Reshaping a minibinder against shikimate kinase

Our target is shikimate kinase from a bacterium of the PVC group: MSPCSLHIVTGGAGVGKSTFAKSLAVKHSAALLDSDTVTEPVVRAGLIGAGMSPEDRDSPDYKRLFRDAVYECLFQTAADNLSHVSVVIVGPFTRELTDPEWPQKLQTRFGIEPVIWYLTCDNEVRRQRIENRGNPRDQAKLIDWDQHVREAPVTKPAFQVNRIDTGS

Our starting design is a minibinder of 85 residues: SIEGYMIEVSKPVLLVFFLPDGTVELDLWESADMPKPLRIPIVGVKSEKEILKGFRKFRKHLSKKDFKEMYRRLKRVAKRALKKF

Modelled complex:
Amino acid sequence: MSPCSLHIVTGGAGVGKSTFAKSLAVKHSAALLDSDTVTEPVVRAGLIGAGMSPEDRDSPDYKRLFRDAVYECLFQTAADNLSHVSVVIVGPFTRELTDPEWPQKLQTRFGIEPVIWYLTCDNEVRRQRIENRGNPRDQAKLIDWDQHVREAPVTKPAFQVNRIDTGS
Amino acid sequence: SIEGYMIEVSKPVLLVFFLPDGTVELDLWESADMPKPLRIPIVGVKSEKEILKGFRKFRKHLSKKDFKEMYRRLKRVAKRALKKF
């Protein structure tokens, strides 16, 4: 009697979501559904078709066109698999963290109580991690780091979460 | 709720979980490819010394360099976390 579990790994860019989520998925023998990887070939093709940079992940146009669709792909994949495999979903979920009803919305949708993990670290640690990864998708953040920090305000989750400090 | 810490030095990753019942769980991945962590639960933790004593059991699983750096960071994390009560 080991029912499948749903884990949501959240936090800003560069906080170490992928590293923590991989460890969590190994620990729970879970499928790993990362917003940075699962839909990437489709998102790149769509951006190119729209005349946008295939590396754009931060513009208002990218977020308007792709953000909800990417999350929905992850949620639909999870819904198809939770009857027989645990799932770890990874994404910033910045808007959702401010919705006090989000945990209940997830429970209603999936039929199980989610385990939500909120990852944080200092902005300078985030910057260094982003720079060291060298991911082209992150270049806009590095070019204007002060603007990125202003546009990604301190998220205060509107519900109780499991907190992970990934740096000091 | 759980309060946790992720200490990543190079390949190895240490996860530190402060559980609501006063247990501290140490999970060591020597690399991301391991099928499961080395896990040490420490029940009834009252001081960082107990956490560090538990961590020293991982000595043989880490290079000397990685062990020293991870120990230094764990000591700092443990002091900070235990002050939050």

The site on the target combines a helix carrying Thr19, Phe20, Ser23 and Lys27 with strand residues Trp117 and Asn162 to Asp165. The binder pairs its first strand with that last stretch, backbone to backbone, and rests side chains from its sheet against the helix. All the structures and binding outcomes here are computed, and none has been tested by experiment. Each step makes substitutions in the best design so far, which we call the template.

We begin by changing the binder's isoleucine 2 to tyrosine and phenylalanine 17 to aspartate. The prediction is a large loss in affinity. In the template, Ile2 and Phe17 both lie against target Trp117, and Phe17 also meets Phe20 and Ile164. The variant cannot be placed reliably, so we can only infer a cause: a carboxylate would be costly to bury in that hydrophobic patch, and tyrosine may be too bulky.

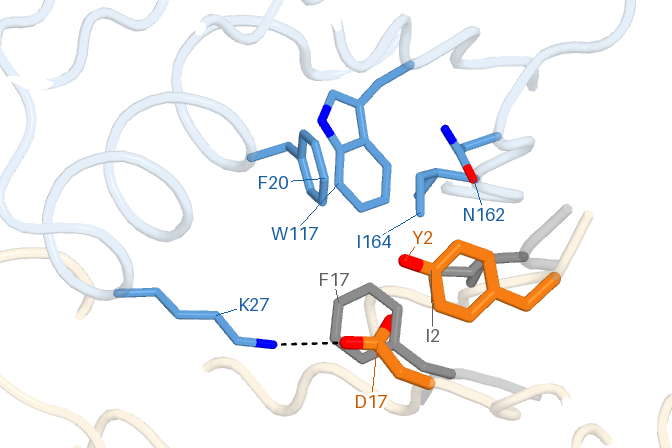
Isoleucine 2 to tyrosine and phenylalanine 17 to aspartate, with old side chains in gray, new ones in orange, and target residues including Phe20, Trp117 and Ile164 in blue. The close-ups each come from a single predicted structure, whose polar contacts are dashed; a bond that most other predictions lack is treated as absent in the text.

Next come tyrosine 5 to asparagine, glutamate 8 to glutamine and arginine 80 to phenylalanine. The modeled hold becomes far looser. Binder Tyr5 had rested on target Asp165 while Arg80 formed a salt bridge with it, and Glu8 only grazed Thr19. Stripping Asp165 of these partners is a plausible cause, though there is no dependable complex to inspect.

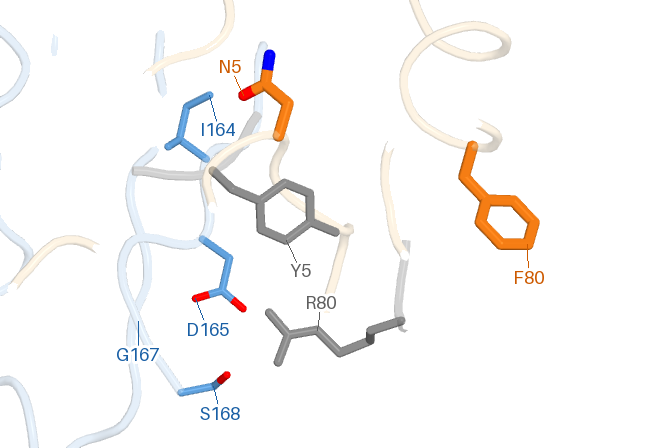
Tyrosine 5 to asparagine and arginine 80 to phenylalanine, near target Asp165 and Ser168.

Now we take isoleucine 2 to lysine and leucine 15 to lysine. This variant is predicted to be a far worse binder than the template. The original side chains cover target Trp117 and Phe20, respectively. Again no trustworthy arrangement emerges, probably because charged groups are poor replacements for hydrocarbon on this surface.

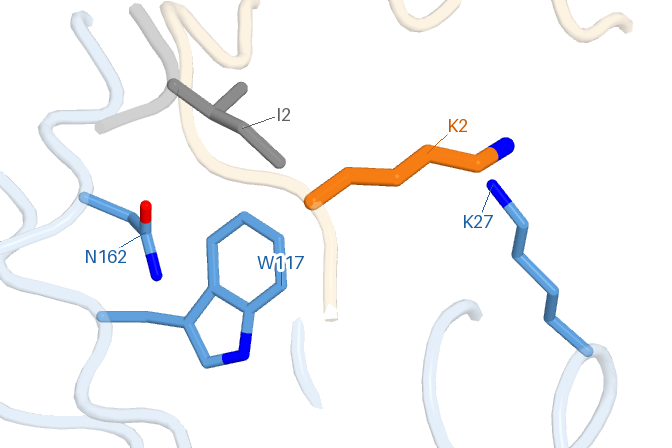
Isoleucine 2 to lysine, laid onto the template's pose beside target Lys27, Trp117 and Asn162.

With aspartate 27 to glutamate and alanine 32 to proline, predicted binding improves. Binder Glu27 keeps the salt bridge to target Lys27, and its extra methylene may make the reach easier. Pro32 gains a backbone hydrogen bond to target Lys22, where alanine had no lasting contact, perhaps by stiffening the loop. Either could be responsible, and both enter the template.

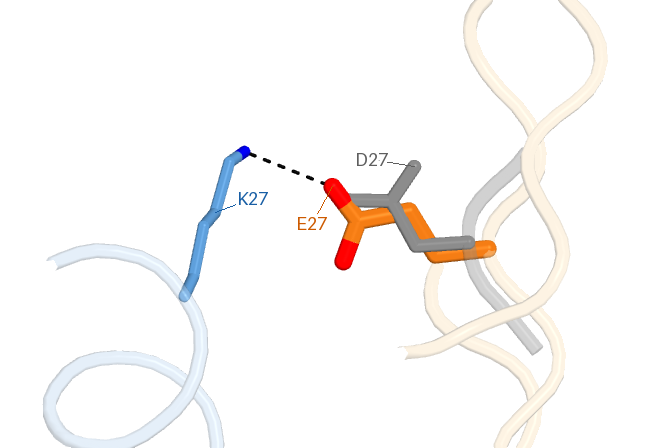
Aspartate 27 to glutamate, opposite target Lys27.

Here we model isoleucine 2 to leucine with glutamate 8 to lysine, and the pair appears to impair binding. Leu2 keeps the backbone hydrogen bonds to target Asn162 and Arg163 but leaves Trp117, and binder Ser1 lets go of target Gln160. Position 8 merely brushes target Thr19 either way. The branching of isoleucine may therefore matter, although the charge reversal could contribute. We keep the template.

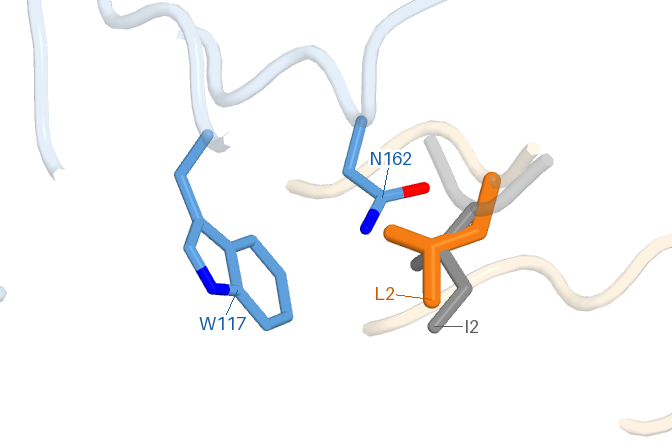
Isoleucine 2 to leucine, beside target Trp117 and Asn162.

Serine 1 to histidine, together with methionine 6 to phenylalanine, is computed to be affinity-reducing. His1 retains the hydrogen bond to target Gln160 and adds contact with its backbone and with Val161. Phe6 still meets target Thr19, Phe20 and Thr166, but loses methionine's contact with Gly16. A rigid ring may fit less comfortably than a flexible chain, but the contacts do not settle the cause.

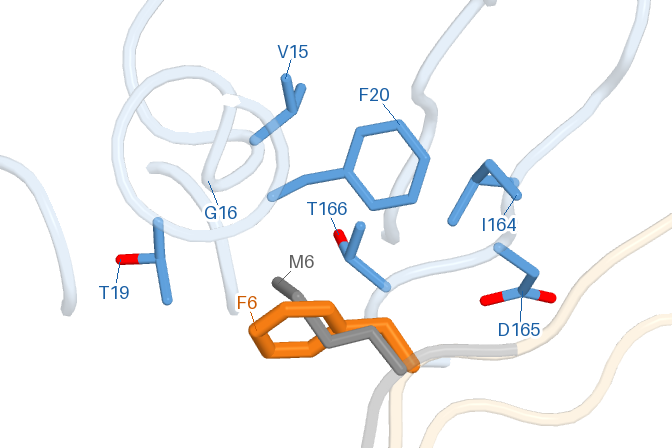
Methionine 6 to phenylalanine, among target Gly16, Thr19, Phe20 and Thr166.

The next step combines serine 10 to glycine, phenylalanine 17 to tyrosine and serine 31 to glutamate, for a predicted gain in affinity. Tyr17 sits against target Phe20, Trp117 and Ile164 just as phenylalanine did, and neither loop position engages the target consistently, before or after. The patch evidently accepts a ring bearing a hydroxyl, but the contacts leave the gain unexplained. All three substitutions go forward.

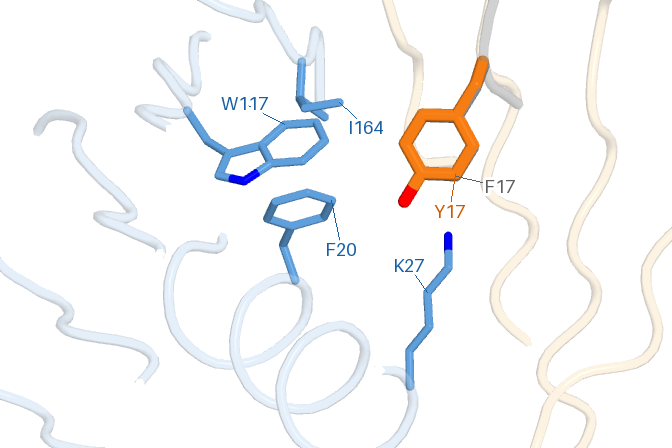
Phenylalanine 17 to tyrosine, with target Phe20, Lys27, Trp117 and Ile164.

When we change serine 1 to methionine and tyrosine 5 to histidine, the modeled hold is about as tight as before. Met1 extends its contact from target Gln160 to Val161 and Asn162. His5 stays on target Asp165 and hydrogen bonds to Ser168, which binder Ile7 now also touches. However, binder Arg80 loses its salt bridge to Asp165 and its hydrogen bond to Ser168. Gains and losses may cancel, and the template stands.

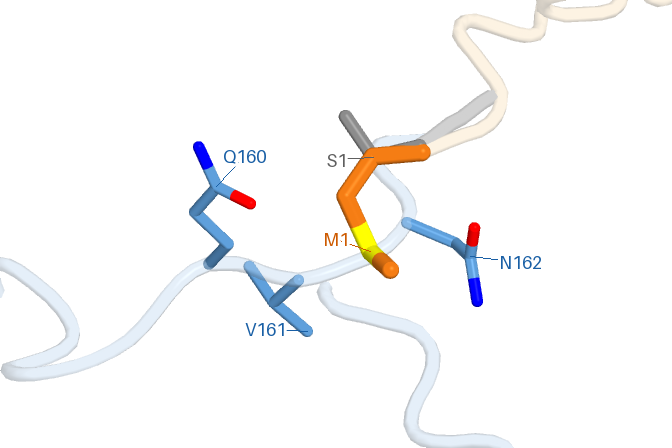
Serine 1 to methionine, alongside target Gln160, Val161 and Asn162.

Glycine 4 to tyrosine with valine 77 to serine is expected to give a far worse binder. Gly4 pairs with the backbone of target Arg163 and Asp165, where a large ring could push the strands apart. Val77 has no regular target contact, but serine might destabilize its helix. With no reliable placement for the variant, both explanations remain inferences.

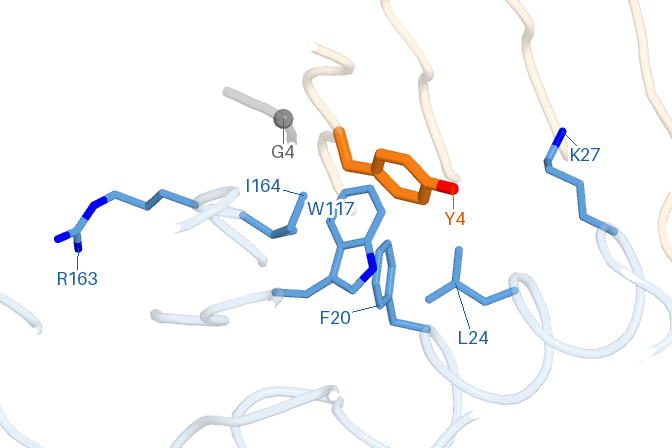
Glycine 4 to tyrosine, with target residues including Phe20, Trp117, Arg163 and Ile164.

With tyrosine 17 to phenylalanine, leucine 19 to lysine and glutamate 27 to aspartate, predicted binding suffers. Phe17 keeps the same hydrophobic partners, Asp27 still bridges to target Lys27, and binder Arg39 now leans on that lysine too. Binder position 19 stays off the interface. Two of these substitutions undo parts of earlier gains, which hints that Tyr17 or Glu27 is useful, but the new lysine could equally be responsible.

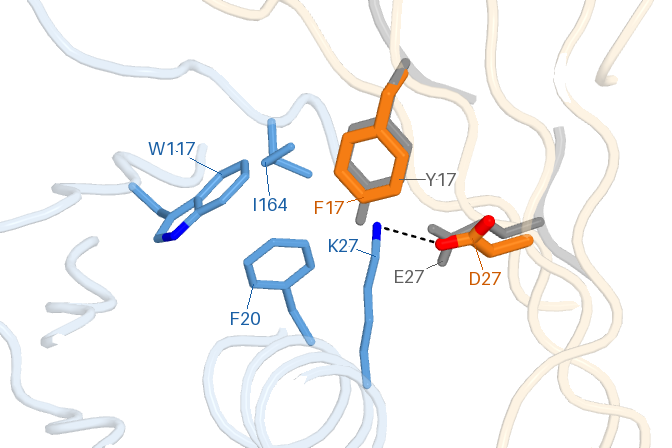
Tyrosine 17 to phenylalanine and glutamate 27 to aspartate, with target Phe20, Lys27, Trp117 and Ile164.

We next model proline 12 to phenylalanine and proline 35 to alanine, which together appear to enhance binding. Position 12 stays clear of the target, and position 35 still only skims target Val26. The changes lie nearby: binder Val13 settles onto target Thr19, binder Met34 onto Lys22 and Ser23, and the charge of binder Arg39 no longer crowds target Lys27. Removing the prolines may let the strand and loop seat their neighbors better. Both substitutions join the template.

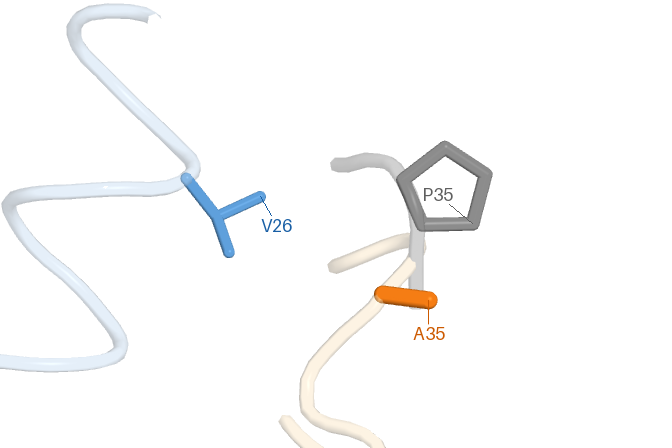
Proline 35 to alanine, near target Val26.

Leucine 15 to glutamine with proline 32 to tryptophan is computed to reduce affinity. Gln15 trades leucine's contact with target Phe20 for a hydrogen bond to Ser23. Pro32 by now only grazes target Lys22, and Trp32 finds no stable partner. Elsewhere, binder Met6 and Ile7 gain contact with target Ser168, while Met6 leaves Gly16 and Val13 leaves Thr19. The polar bond probably fails to repay the lost hydrophobic contact, though the loop may also miss its proline.

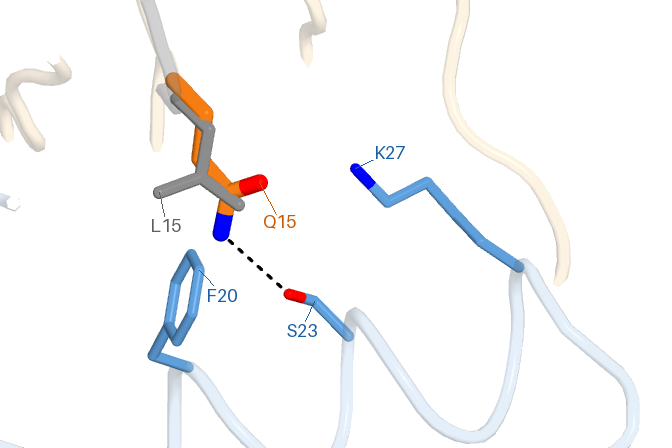
Leucine 15 to glutamine, beside target Phe20, Ser23 and Lys27.

For isoleucine 2 to valine and aspartate 33 to serine, the prediction is essentially no change in affinity. Val2 preserves isoleucine's contacts, including the one with target Trp117 that leucine lost. Valine and isoleucine both branch at the beta carbon, which suggests that this shape suits the spot. Ser33 gives up a backbone hydrogen bond to target Lys22 at little apparent cost. The template is unchanged.

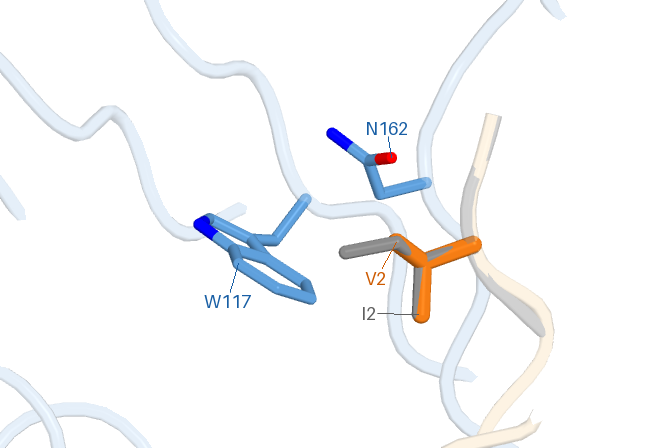
Isoleucine 2 to valine, beside target Trp117 and Asn162.

Now consider glycine 4 to serine, tyrosine 5 to tryptophan and tyrosine 17 to histidine. The modeled hold is looser. Ser4 maintains the strand pairing and touches target Ile164, and Trp5 remains on Asp165. His17, however, loses target Trp117 and Ile164 and scarcely reaches Phe20, while binder Ile2 also slips off Trp117. The smaller, more polar ring is the likeliest cause, though it is not tested alone.

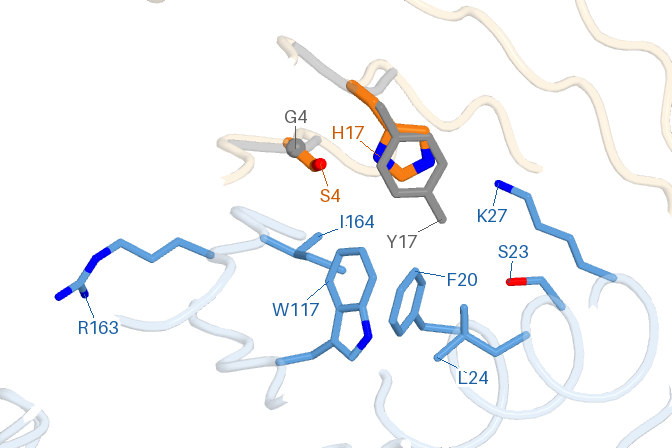
Glycine 4 to serine and tyrosine 17 to histidine, with target residues including Phe20, Trp117 and Ile164.

The variant with methionine 6 to lysine, glutamate 8 to aspartate and glutamate 31 to threonine is predicted to bind about as well as the template. Lys6 keeps the backbone bond to target Asp165 and contact with Thr19 and Thr166, but loses Gly16 and Phe20 and approaches the positive Arg129. In this template, binder Glu8 forms a salt bridge with Arg129, and Asp8 preserves it, perhaps softening the repulsion. Position 31 stays marginal, and binder Val13 comes away from target Thr19. These substitutions are not adopted.

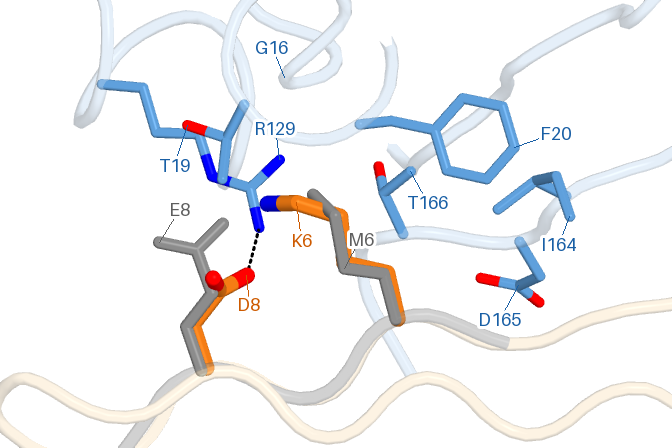
Methionine 6 to lysine and glutamate 8 to aspartate, with target residues including Thr19, Phe20, Arg129 and Thr166.

The best design overall carries Gly10, Phe12, Tyr17, Glu27, Glu31, Pro32 and Ala35. Its interface is modeled with confidence, and it is predicted to bind far better than the starting design: SIEGYMIEVGKFVLLVYFLPDGTVELELWEEPDMAKPLRIPIVGVKSEKEILKGFRKFRKHLSKKDFKEMYRRLKRVAKRALKKF

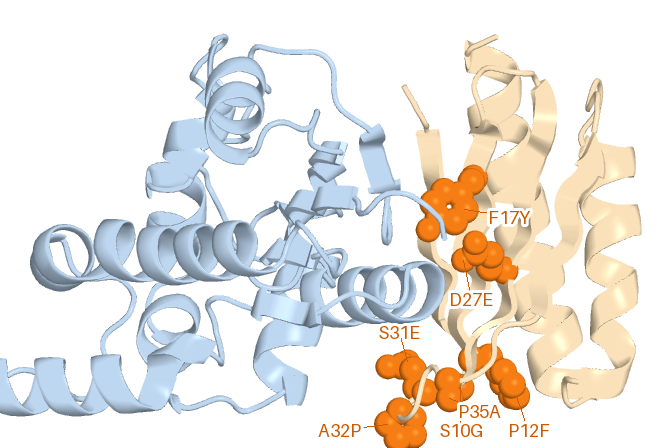
The whole final complex, with the target in pale blue, the binder in pale orange and side chains that differ from the start as orange spheres.

So what does this target want from a binder? Since substitutions always came in groups, each preference is an inference. The predictions favor a strand paired with target Arg163 and Asp165, with a very small residue such as glycine at binder position 4. They also favor hydrophobic cover for target Phe20, Trp117 and Ile164, supplied by isoleucine or valine at binder position 2, leucine at 15, and tyrosine or, possibly less well, phenylalanine at 17.

Around that core, the favored design matches charges, with binder Glu27 facing target Lys27, an acid at position 8 facing Arg129, and Arg80 joining Tyr5 at Asp165. Binder Val13, Trp29 and Met34 rest on the target helix, a fit that may be helped by avoiding proline at 12 and 35, and position 6 seems suited to a long, flexible side chain. Above all, the predictions argue against bulk at position 4 and against charged or strongly polar side chains at positions 2, 15 and 17.